# Swapping residues in a nanobody against a Leptospira PilZ protein

The target is a PilZ domain-containing protein from Leptospira.

Target sequence: MRERRQSERIYSEELCKFKVIIRSSTSVFNGFIMNISDIGVAVVSTIQSEDNIIVGEVISGQIQFPDSWDKLKFDGVIARKDYVSNDDCDSLILGIKFSNRITLPPNILKLALFVGGR

Starting nanobody, numbered sequentially along the chain: QVQLVESGGGLAKPGGSLRLSCVATGTTGTIVLMGWYRQAPGKDRELVAEILSGGSTNYADSVKGRFTISRDDAKNAVYLQMSDLKSEDTAVYYCNIVIIKIRGGIPLQSQYWGQGTRVTVSS

Here is the predicted structure of the unmutated complex.
């Protein structure tokens, strides 16, 4: 049986139910997971989030599970910052590289069991 | 057209209880977060409580143990049970929801607010 490759990004519509809180030295961002691997996460945030976070900034964060009060904490660096516009709102997308490889919890890993991310 | 209909506010005495309700209609996509914020006169709007689609909750420290948030996904409704009310709880309370749709692999996020319901706690 072939093992799942390390650092493979997980894409699933169910990831949007996982809340991410990111803390920098001056601000706090809230968002939801777009995709994730054991080395990084992409987070979609509202346009009302603090917009003074910059690429290269060291941050701490946590992922809150939709059906549990347990949290997955991480440290990382802002690797990318992108804006997306639509009719309803502008959204900020943050790419975060984890400072250390993390162990993805089972409720996230189960989302990768289907080839092509369904 | 997304609409949020709030109810349950009003006048209460200290130590009393109120239950706030908010029903969302016209929604498409996943309601990933429902919550209540409040704004007292002369103060900034603050988070009171929020609940994720799977039932996980967050509360402001000032209301822990006194307020309980819940949601009914069949009705797209969120509730705030307020107990042991204090004068400091006097504010306009706003329902908030966050919706995410995935279109072409791109997450589209929208946020909606209710009109607010006034809660007054006084003896």
């Amino acid at each position: 049986m072939r093992e799942r490759r390390q650092s493979e990004r997980i894409y699933s519509e169910e990831l949007c139910k996982f809340k991410v809180i990111i803390r920098s030295s001056t601000s706090v961002f809230n968002g939801f997971i777009m995709n994730i691997s054991d080395i990084g996460v992409a987070v979609v945030s509202t346009i009302q989030s603090e917009d003074n976070i910059i690429v290269g900034e060291v941050i701490s964060g946590q992922i809150q599970f939709p059906d549990s009060w347990d949290k997955l904490k991480f440290d990382g660096v802002i690797a990318r910052k992108d804006y997306v516009s639509n009719d309803d709102c502008d959204s900020l997308i943050l790419g975060i590289k984890f400072s250390n490889r993390i162990t993805l919890p089972p409720n996230i890993l189960k989302l990768a069991l289907f080839v092509g991310g369904r | 057209q997304v609409q949020l209909v709030e109810s349950g506010g009003g006048l209460a005495k200290p130590g009393g209880s109120l239950r706030l309700s908010c029903v969302a209609t016209g929604t498409t996509g996943t309601i990933v977060l429902m919550g209540w914020y409040r704004q007292a006169p002369g103060k900034d709007r603050e988070l009171v409580a929020e609940i994720l689609s799977g039932g996980s909750t967050n509360y402001a420290d000032s209301v822990k143990g006194r307020f309980t948030i819940s949601r009914d996904d069949a009705k797209n409704a969120v509730y705030l049970q307020m107990s042991d009310l204090k004068s400091e709880d006097t504010a306009v309370y706003y329902c908030n929801i966050v919706i995410i749709k995935i279109r072409g692999g791109i997450p589209l996020q929208s946020q909606y607010w209710g009109q607010g319901t006034r809660v007054t706690v006084s003896s």

Every structure here, and every verdict on whether a swap strengthens, weakens or maintains binding, is computed rather than measured.

## Trial 1: L108→V

Q: The starting nanobody, our working design, cannot be placed reliably on the target, so its contacts are unknown. What does shortening its CDR3 residue L108 to valine do?

A: The swap is predicted to destabilize the complex. The placement stays uncertain, leaving no contacts to explain why.

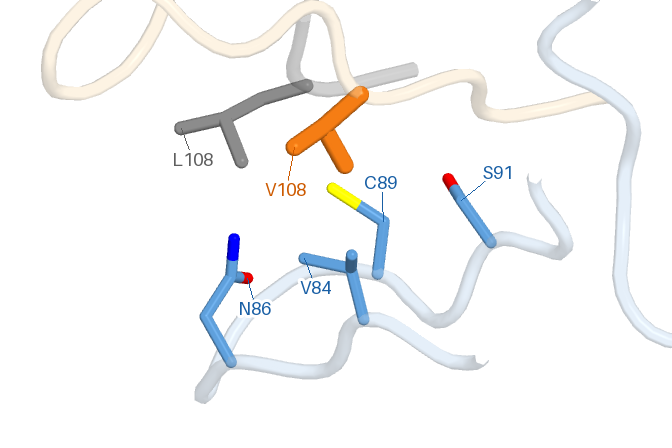
L108→V near target V84, N86, C89 and S91, with the old side chain gray, the new one orange and target residues blue. Dashes in these pictures mark polar contacts in a single prediction; the discussion ignores those that don't recur across predictions.

## Trial 2: S53→Q

Q: Binder S53, in CDR2, has no known partner. How does a longer polar side chain, glutamine, fare?

A: A less stable complex is predicted. No dependable binding arrangement emerges, and the cause is unclear.

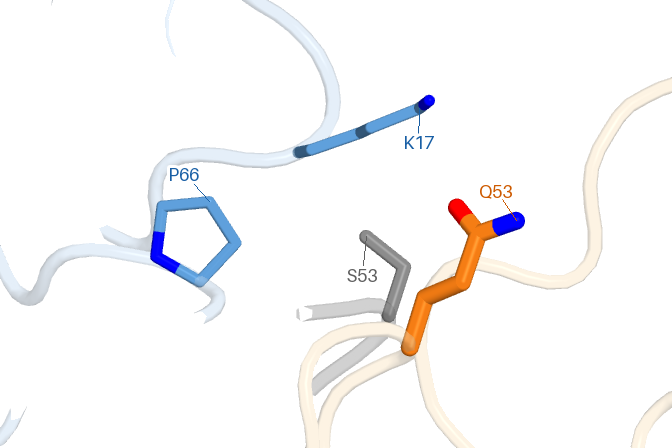
S53→Q with target K17 and P66.

## Trial 3: V32→L

Q: The contacts of binder V32, in CDR1, are also unresolved. What if it grows by one carbon to leucine?

A: Leucine is predicted to destabilize the complex. The model remains too uncertain to say whether bulk is responsible.

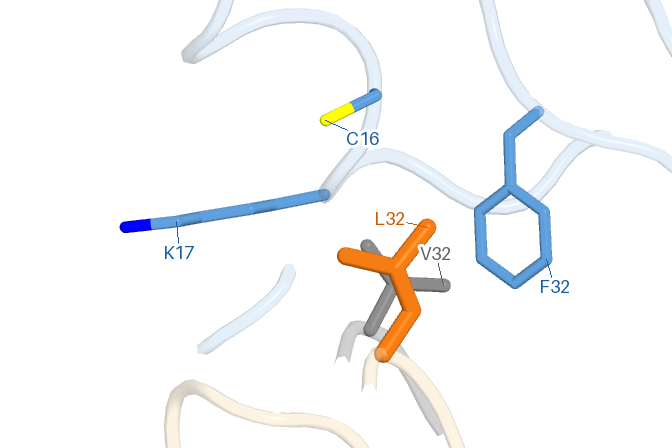
V32→L beside target C16, K17 and F32.

## Trial 4: V32→P

Q: What about giving that same position proline, whose ring restricts the backbone?

A: Predicted stability is about unchanged, and the nanobody still has no settled position. The working design remains the starting sequence.

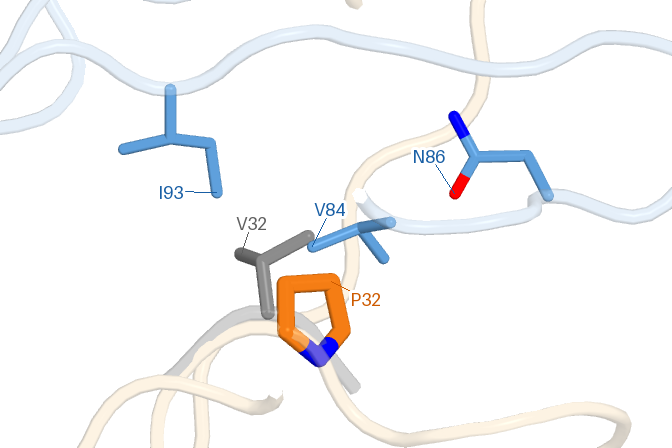
V32→P with target V84, N86 and I93, the old binder overlaid on the new pose.

## Trial 5: P107→Q

Q: Binder P107 lies in CDR3, its partners unknown. What happens when flexible, polar glutamine replaces it?

A: The complex is predicted to lose stability. Without a trustworthy structure, the loss cannot be traced to any contact.

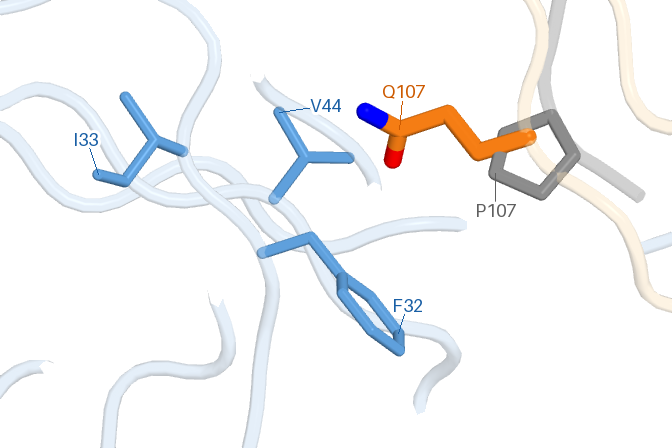
P107→Q with target F32, I33 and V44, the old binder overlaid on the new pose.

## Trial 6: G55→W

Q: Binder G55, in CDR2, has neither a side chain nor established contacts. What does a large, aromatic tryptophan do here?

A: It is predicted to stabilize the complex greatly, and W55 enters the working design. The nanobody now takes a well-defined position. W55 forms a backbone-to-backbone hydrogen bond with target P66, hydrogen bonds to D67 through both backbone and side chain, and rests against D67, S68 and W69.

The broad indole ring probably anchors CDR2 on this target loop. Replacing glycine may also steady the binder's backbone for hydrogen bonding.

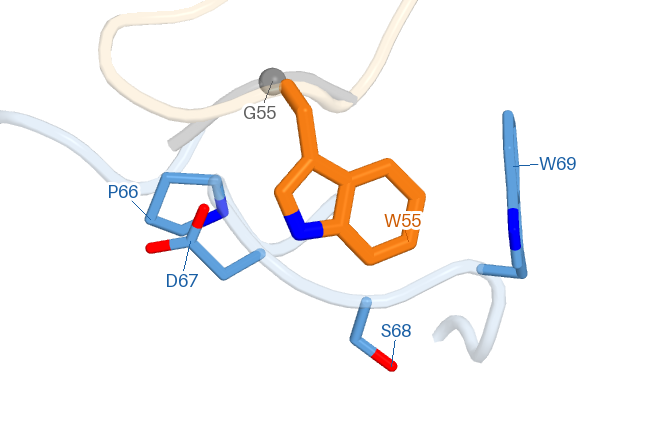
G55→W against target P66, D67, S68 and W69.

## Trial 7: L52→R

Q: In the working design, CDR2 residue L52 nestles against target K19, Q64 and P66. What follows from swapping it for positively charged arginine?

A: Severe destabilization is predicted, and the binding arrangement becomes uncertain again. Leucine likely suits the proline ring and the hydrocarbon stems of K19 and Q64, whereas arginine may crowd them and repel the lysine's charge. L52 stays.

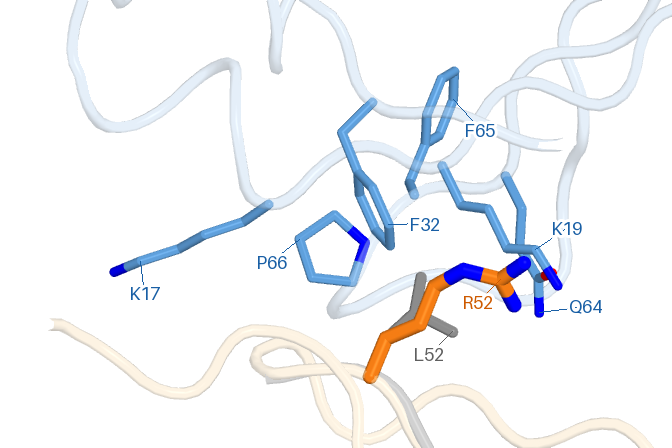
L52→R overlaid on the earlier design's pose, with target residues including K19, Q64 and P66.

## Trial 8: Q111→E

Q: Binder Q111, in CDR3, only grazes target T46. Does it matter if it becomes glutamate, similar in shape but negative?

A: This swap is predicted to destabilize the complex and is dropped. E111 keeps no consistent contact with the target, perhaps because a carboxylate favors water over a neutral threonine.

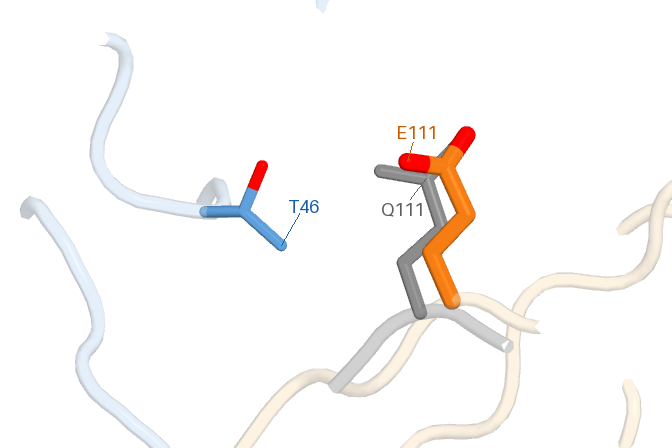
Q111→E next to target T46.

## Trial 9: P107→F

Q: Binder P107 now lies against target M34 and V44. How does phenylalanine compare?

A: The prediction is a more stable complex, so F107 joins W55 in the working design. It touches the same M34 and V44, while elsewhere binder V32 loses its contact with target K17.

The larger nonpolar ring plausibly covers this hydrophobic patch more fully. That fits the predicted loss with polar glutamine, although that swap was made before W55 was present.

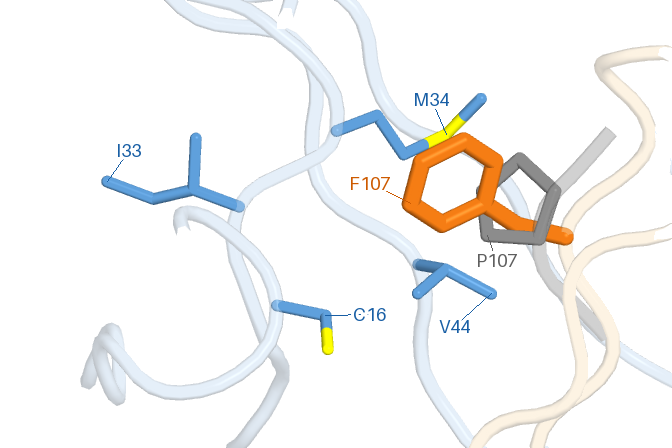
P107→F among target C16, I33, M34 and V44.

## Trial 10: S110→N

Q: Binder S110, in CDR3, brushes target C89. What does asparagine's longer reach bring?

A: Predicted stability holds roughly level, and S110 is kept. N110 does hydrogen bond to the backbone of target D88, but that bond may simply replace one with water, for little net gain.

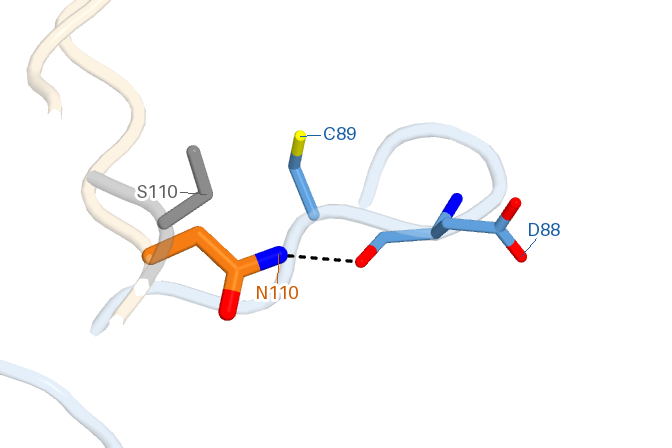
S110→N with target D88 and C89.

## Trial 11: I102→V

Q: Binder I102, in CDR3, leans on target E13. What if it is trimmed to valine?

A: The complex is predicted to be about as stable as before. Valine still reaches E13, suggesting that the extra carbon contributes little. The working design retains I102.

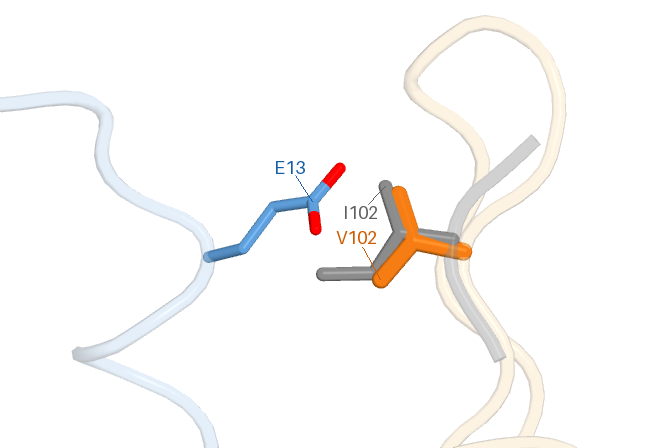
I102→V beside target E13.

## Trial 12: I106→V

Q: Binder I106, also in CDR3, makes glancing contact with target V84. How does the same trim play out here?

A: Essentially no change in stability is predicted, and I106 remains. Valine skims V84 just as lightly, so this position probably bears little of the load.

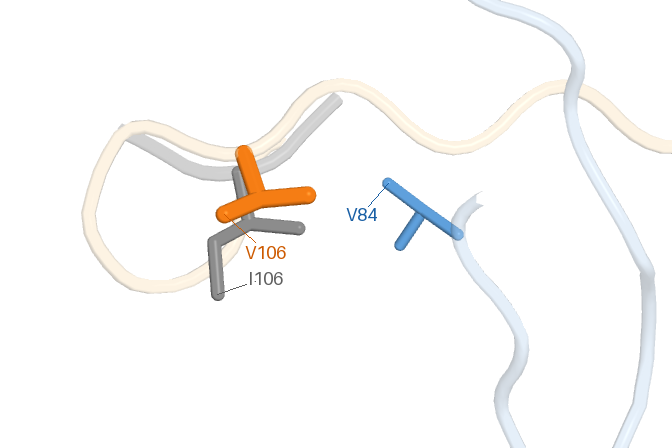
I106→V near target V84.

## Trial 13: Q109→A

Q: Binder Q109, in CDR3, sits against target S45 and T46, and its backbone hydrogen bonds to S91. What comes of cutting it back to alanine?

A: Alanine is predicted to stabilize the complex and is carried forward. A109 preserves all those contacts. Nearby, binder Q111 settles against target T46, while binder T30 loses contact with target C16.

A backbone hydrogen bond needs no long side chain, and a small methyl group may let this stretch of CDR3 fit more closely.

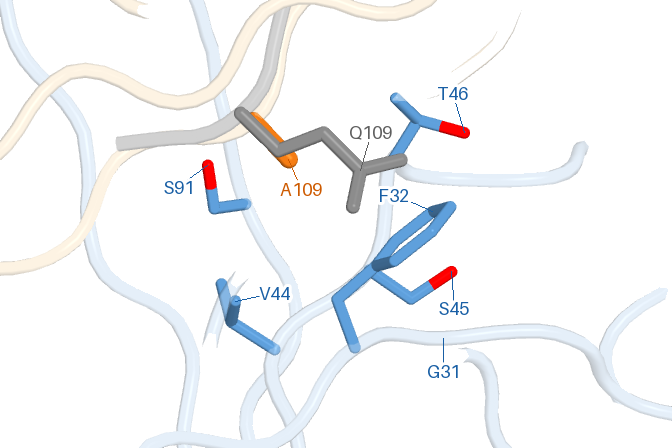
Q109→A with target residues including S45, T46 and S91.

## Trial 14: I100→L

Q: Binder I100, in CDR3, touches target C16. What happens with leucine, which has the same atoms but branches farther from the backbone?

A: Destabilization is predicted, so I100 stays. Leucine reaches target F32 and V44 as well as C16, so the contacts alone do not explain the loss. Isoleucine's shape may better support the binder's loop.

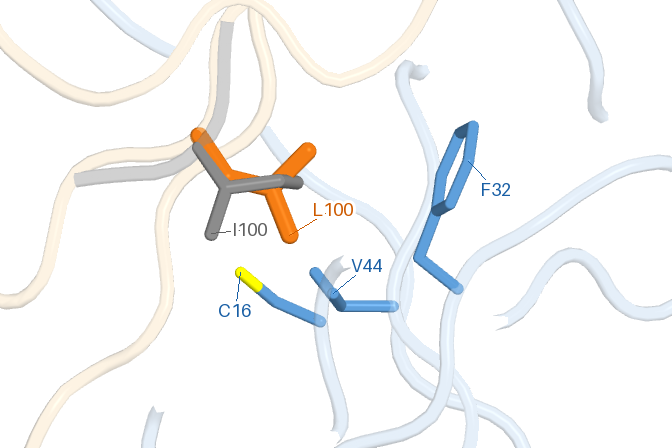
I100→L with target C16, F32 and V44.

## Trial 15: I100→T

Q: Threonine branches where isoleucine does, but is smaller and polar. How does it fare in place of binder I100, against target C16?

A: It too is predicted to destabilize the complex and is set aside. T100 still touches C16, and binder F107 now does as well, but binder A109 loses contact with target T46. Together, the two swaps suggest that position 100 needs both isoleucine's branching and its nonpolar bulk.

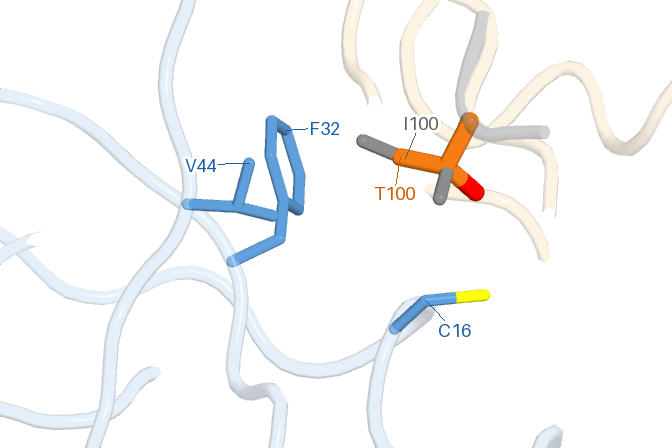
I100→T with target C16, F32 and V44.

## The design with G55→W, P107→F and Q109→A

The best design overall carries these three swaps. It is predicted to form a far more stable complex than the starting nanobody, with a confidently modelled interface.

Final sequence: QVQLVESGGGLAKPGGSLRLSCVATGTTGTIVLMGWYRQAPGKDRELVAEILSGWSTNYADSVKGRFTISRDDAKNAVYLQMSDLKSEDTAVYYCNIVIIKIRGGIFLASQYWGQGTRVTVSS

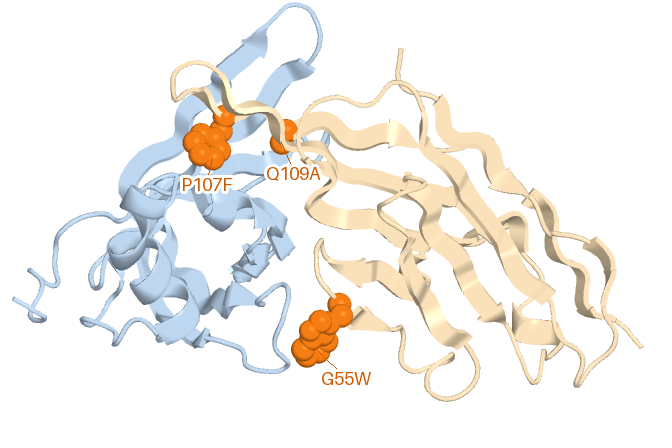
The whole final complex, target pale blue and binder pale orange, with the side chains from G55→W, P107→F and Q109→A as orange spheres.

## What this target wants from a binder

The predictions favor a CDR2 anchored on the target's Q64 to W69 stretch. Tryptophan at binder position 55 brings the largest predicted gain, and nonpolar L52 fits against target K19, Q64 and P66. Binder S56 and N58 hydrogen bond to target Q64, and binder E50 forms a salt bridge with target K19, though no trial tests these residues.

In CDR3, the predictions favor an aromatic ring at 107 over target M34 and V44, a small alanine at 109 against S45 and T46, isoleucine at 100 on C16, and neutral glutamine at 111 beside T46. Binder L108 rests on target V84, N86 and C89, while CDR1 residues V32 and L33 cover target F32. Binder positions 102, 106 and 110 tolerate the conservative swaps tried.

Above all, the predictions argue against arginine at binder position 52. They also disfavor glutamate at 111 and leucine or threonine at 100 and, in the starting sequence at least, valine at 108, leucine at 32 and glutamine at 53 or 107. Suitable shape and chemistry appear to matter more to predicted stability than simply touching more of the target.